# Side-chain swaps in a minibinder for a PucR helix-turn-helix domain

The target is a PucR C-terminal helix-turn-helix domain-containing protein from a bioreactor metagenome.

Target sequence: MKNPEVLRELEGEFLGPLREYDAKNGTDLISTLRCYLENDASVQLLSSLTGVHRNTINYKIKQIRRILGRELTEEHKLKLLLAFYMQDLLK

Starting minibinder: SDEEEELEKLLAEFDTQVKKVLKIVAEGGELSEEDEEKAAELAGVVEEISGSKEIAAEFVEILLQMPPKEGKKVAKKTKKKLKKIKKAQ

All structures and binding effects here are computed estimates that only experiments could confirm.

## Helix 3

What do I55M and Q65Y do together in the binder's helix 3?

Result: Predicted affinity decreases sharply. Ile55 originally rests against the target's Leu78 and Lys79, and Gln65 against its Leu89, but the variant has no reliable placement. Either new shape could fit poorly, and this round cannot separate them.

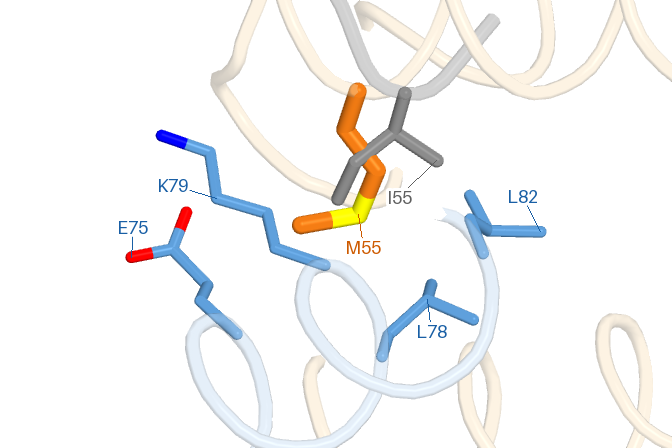
I55M near target Glu75, Leu78, Lys79 and Leu82, with the old side chain gray, the new one orange and target residues blue. Only one of the repeated predictions is pictured each time, with dashes for its possible hydrogen bonds; the text follows the consensus of the predictions, so the two can differ.

How does A57G, in the same helix, fare?

Result: Computed binding goes far down. Neither residue touches the target steadily, yet the binder shifts, separating its Glu61 from target Met86 and its Met66 from target Tyr85. Flexible glycine may unsettle the helix here.

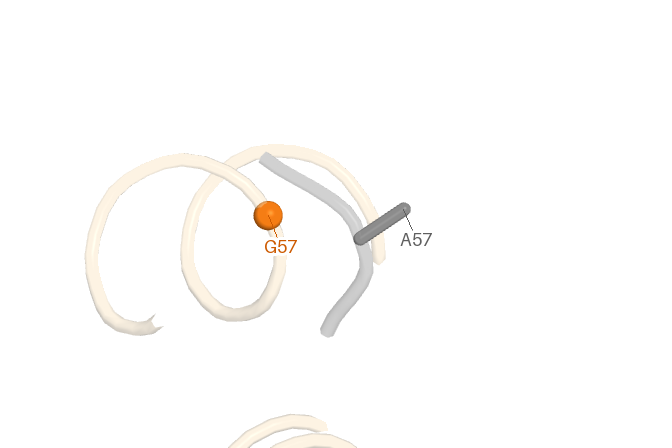
A57G, with the old binder overlaid on the new pose and no target residue close enough to draw.

What happens when E58Q removes a neighboring charge?

Result: The variant is far inferior by the score. Glu58 lies against target Leu82, whereas Gln58 meets target Val6 in a shifted pose. The binder's Glu61, Ile62 and Lys81 also lose contacts. Why such a modest swap moves the binder is unclear.

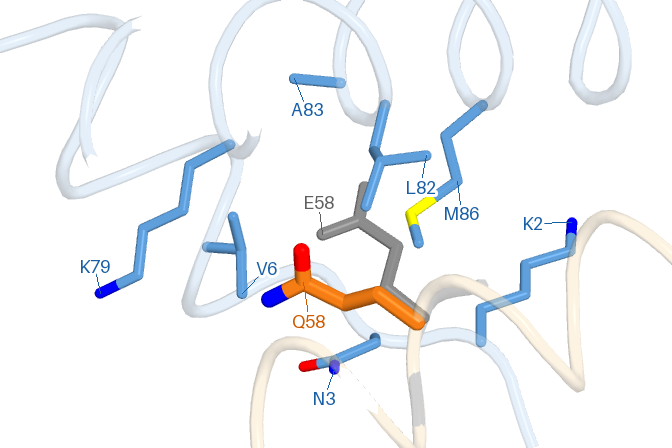
E58Q near target Val6, Lys79, Leu82 and Met86.

## Helix 4 and the middle of helix 3

Does T78V in helix 4 matter?

Result: Predicted affinity holds steady, and the starting design remains the incumbent. Threonine and valine have similar shapes and both touch target Leu78, so the hydroxyl seems dispensable. Added packing between binder Lys80 and target Asp40 brings no clear benefit.

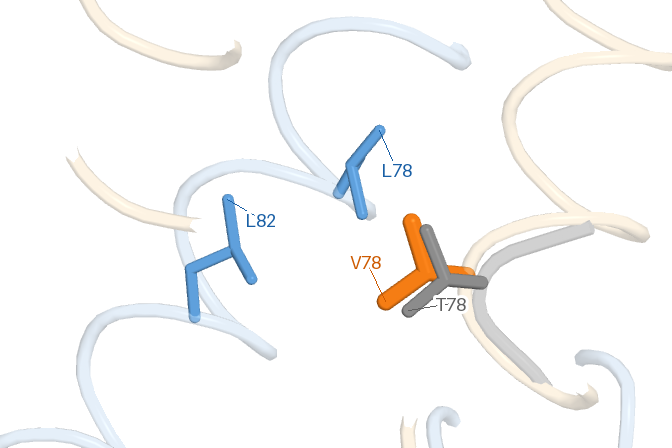
T78V beside target Leu78 and Leu82.

What about K81A with I85K, farther along helix 4?

Result: The pair is expected to hurt badly, and no dependable pose emerges. In the incumbent, Lys81 hydrogen-bonds to the target's Leu37 backbone and touches its Leu78 and Leu81, while Ile85 sits against its Glu74, Glu75 and Leu78. Losing either set of contacts could be responsible.

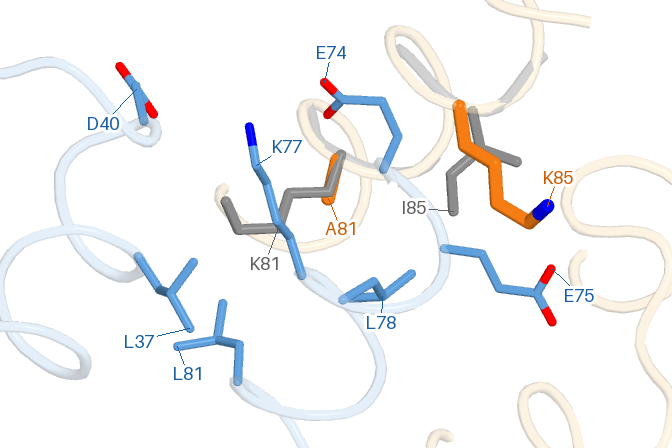
K81A and I85K overlaid on the earlier pose, near target Leu37, Glu74, Glu75 and Leu78.

How does E58M in helix 3 combine with K81G in helix 4?

Result: Computed binding goes up, making this the new incumbent. Where Glu58 touches only target Leu82, Met58 also reaches Phe14, Ala83 and Met86, a greasy patch that plausibly suits its flexible, nonpolar chain. Gly81 gives up the lysine's hydrogen bond and only grazes target Leu78.

Elsewhere, binder Glu54 and Gln65 pick up target Lys79 and Met1 respectively, while binder Glu61 leaves target Met86. The contacts point toward methionine, but neither swap is tested alone.

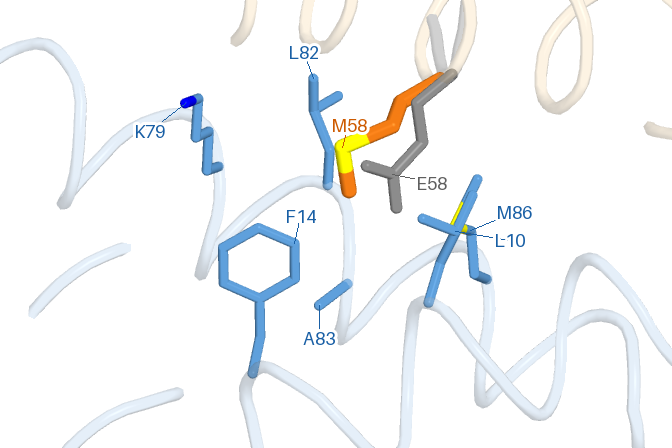
E58M among target Phe14, Leu82, Ala83 and Met86, with the old binder overlaid on the new pose.

What follows from L82Q in the binder's helix 4?

Result: Predicted affinity decreases steeply. The binder's Leu82 nestles against target Leu78, and with glutamine the complex becomes uncertain. A polar amide is probably a poor substitute in this leucine-to-leucine contact.

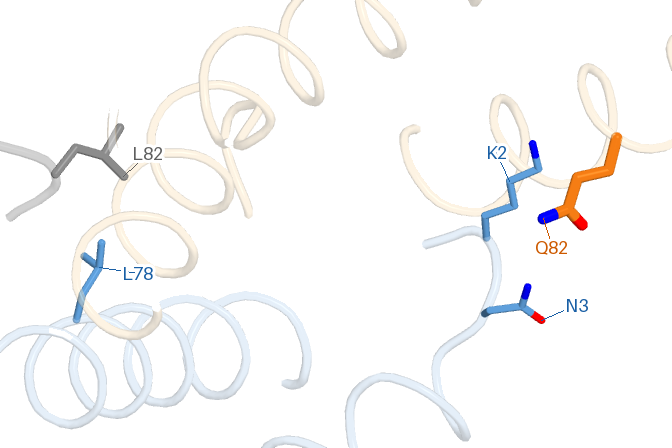
L82Q overlaid on the earlier pose, near target Lys2, Asn3 and Leu78.

What if M58E restores the glutamate while E61L adds a leucine one turn away?

Result: This design is far inferior to the incumbent by the score, and has no convincing pose. It gives up Met58's hydrophobic contacts, whereas the replaced Glu61 only brushes target Lys2, Asn3 and Leu7. That makes position 58 the likelier cause.

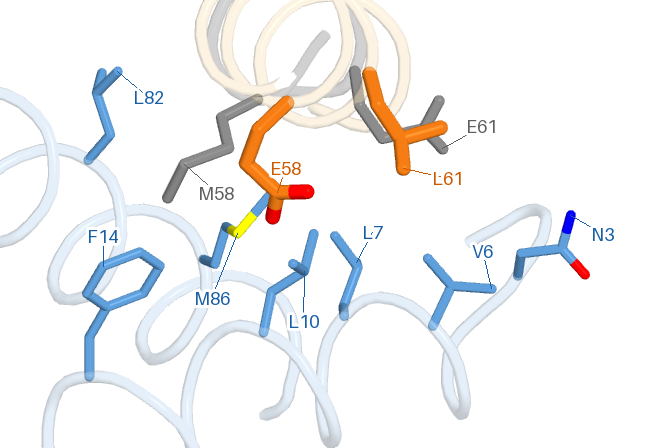
M58E and E61L overlaid on the earlier pose, near target Leu7, Phe14, Leu82 and Met86.

## The end of helix 4 and position 61

What does reversing a helix 4 charge with K84D do?

Result: Computed binding hardly moves, so the incumbent stays. Lys84 hydrogen-bonds to the target's Asp40 backbone and touches its Glu74. Asp84 loses the bond and keeps the Glu74 contact despite their like charges, suggesting a forgiving position.

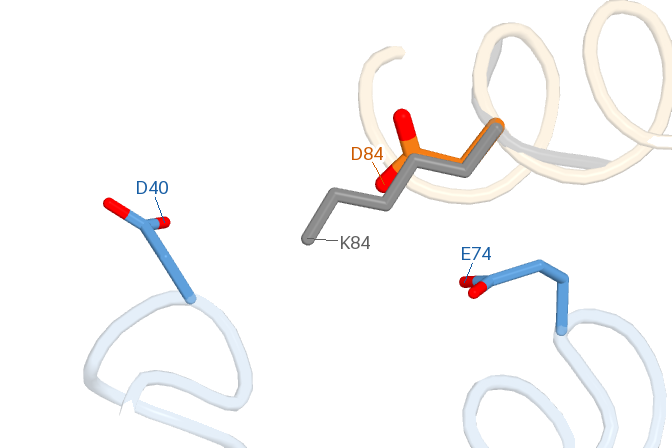
K84D beside target Asp40 and Glu74.

How do K20I in helix 1 and I85K in helix 4 fare together?

Result: They are predicted to diminish binding greatly, leaving no trustworthy pose. Lys20 has no steady target contact, while Ile85 packs against target Glu74, Glu75 and Leu78. Both designs containing I85K fall far behind, hinting that nonpolar packing matters more here than complementing the glutamates' charge, though the swap is never isolated.

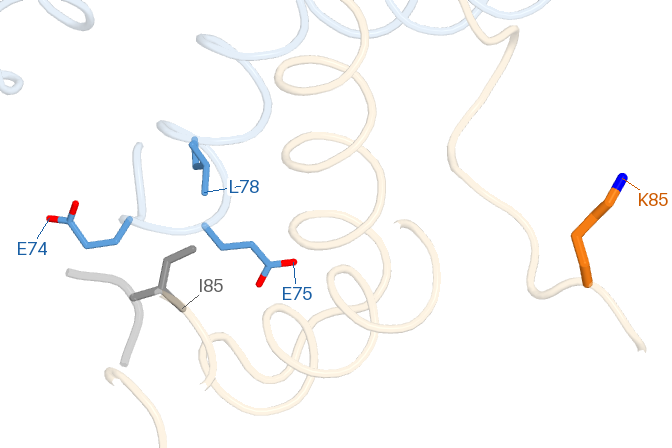
I85K overlaid on the earlier pose, near target Glu74, Glu75 and Leu78.

What does E61L do by itself?

Result: Predicted affinity increases, and the swap joins Met58 and Gly81 in the incumbent. Glu61 merely skims the target's N-terminal region, but Leu61 settles against target Met86, plausibly extending the hydrophobic patch around binder Met58. Binder Gln65 loses its packing with target Met1. This outcome also implicates M58E in the earlier pairing with E61L.

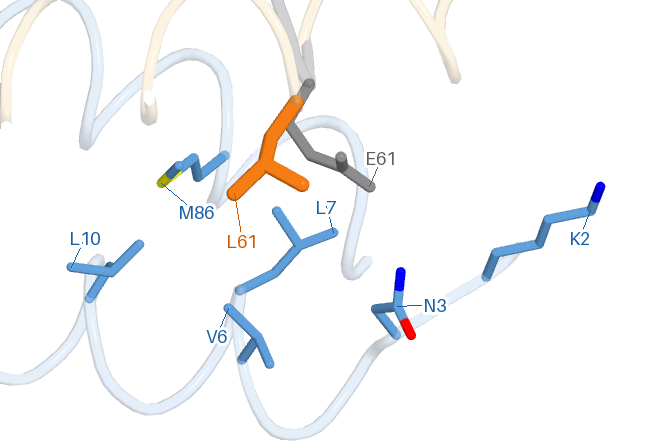
E61L near target Lys2, Asn3, Leu7 and Met86.

Does A88E, at the tip of helix 4, change anything?

Result: The variant is level with the incumbent by the score and is not kept. Ala88 scarcely reaches target Glu74, while Glu88 leans on it and hydrogen-bonds to its backbone. Repulsion between the two acids may cancel those gains.

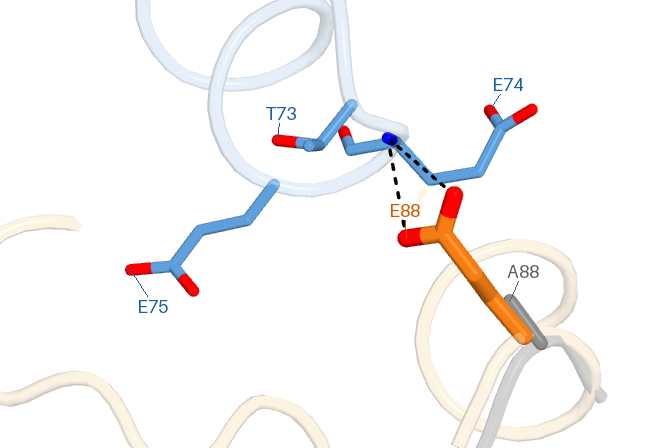
A88E beside target Thr73, Glu74 and Glu75.

What happens when I85V trims a side chain one turn earlier?

Result: Computed binding stays about the same, so isoleucine remains. Val85 keeps target Glu74 and Leu78 but drops Glu75. Binder Ala88 now packs against target Glu74, and binder Thr78 parts from target Leu78. A smaller branched, nonpolar residue appears sufficient.

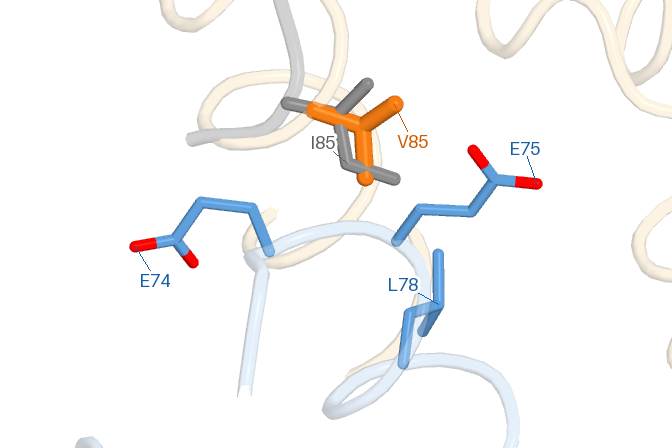
I85V near target Glu74, Glu75 and Leu78.

## Around the rim

What comes of E54M in helix 3 with A88G in helix 4?

Result: The pair is expected neither to help nor to hurt, and the incumbent stands. Glu54 touches target Phe14 and forms a salt bridge with target Lys79, but sits near the like-charged target Glu13. Met54 trades both charge interactions for packing against the target's Leu10 and Lys79, perhaps an even exchange. Gly88 loses alanine's faint contact with target Glu74.

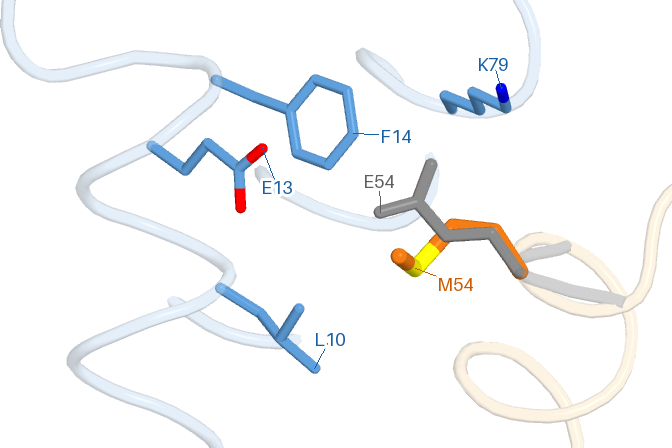
E54M among target Leu10, Glu13, Phe14 and Lys79.

How about Q65R in helix 3 with K84N in helix 4?

Result: Predicted affinity is essentially unchanged, and neither swap is retained. Arg65 keeps glutamine's contact with target Leu89 and adds target Leu7, but loses a hydrogen bond to the target's Lys2 backbone. Asn84 still touches target Glu74 without lysine's bond to target Asp40. Neither hydrogen bond looks essential.

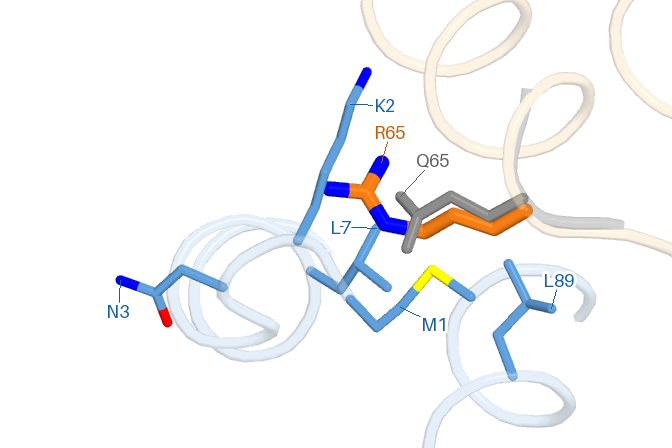
Q65R near target Lys2, Leu7 and Leu89.

What do A26K in helix 1 and A57E in helix 3 contribute?

Result: Computed binding is much as before, and the incumbent holds. Neither position contacts the target steadily before or after, although binder Gly29 gains a backbone hydrogen bond to target Lys2. Glutamate favors helices more than glycine does, which may explain why position 57 accepts it.

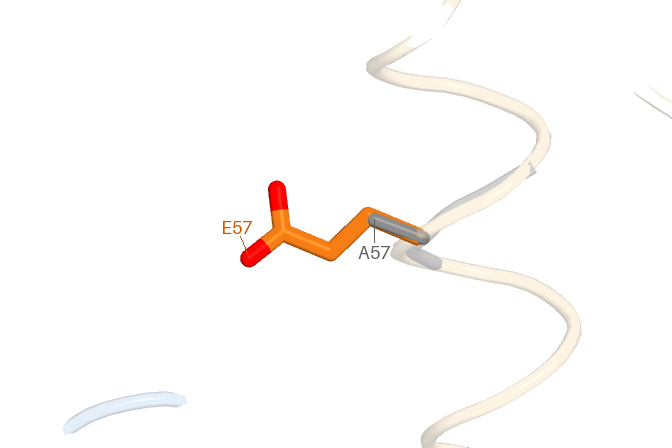
A57E, with no target residue close enough to draw.

## The whole interface

The best design carries E58M, E61L and K81G. It is far superior to the start by the score, and its complex is modelled with confidence.

Final sequence: SDEEEELEKLLAEFDTQVKKVLKIVAEGGELSEEDEEKAAELAGVVEEISGSKEIAAMFVLILLQMPPKEGKKVAKKTKKGLKKIKKAQ

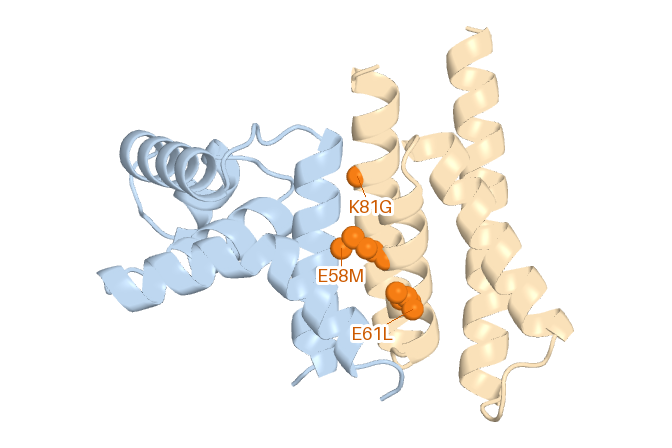
The final complex, with the target pale blue, the binder pale orange and side chains that differ from the start as orange spheres.

The predictions favor hydrophobic coverage of the target's helical face. On the binder's helix 3, flexible Met58 spans target Phe14, Lys79, Leu82, Ala83 and Met86, and Leu61 adds to the cover over Met86. Binder Phe59, Ile62, Met66 and Val74, never varied, share the nonpolar surface formed by target Leu82, Tyr85, Met86 and Leu89.

Target Leu78 is the other hub, met by binder Ile55, Thr78, Leu82 and Ile85. Here the models prefer leucine at binder position 82, and accept threonine or valine at 78 and isoleucine or valine at 85. Binder positions 54, 84 and 88 appear tolerant, with little predicted effect from changing their charges or hydrogen bonds.

The predictions argue against glycine at binder position 57, glutamine at 58 or 82, and a return to glutamate at 58 or 61. Lysine at 85 and the I55M/Q65Y combination also look risky, though that evidence comes only from paired swaps.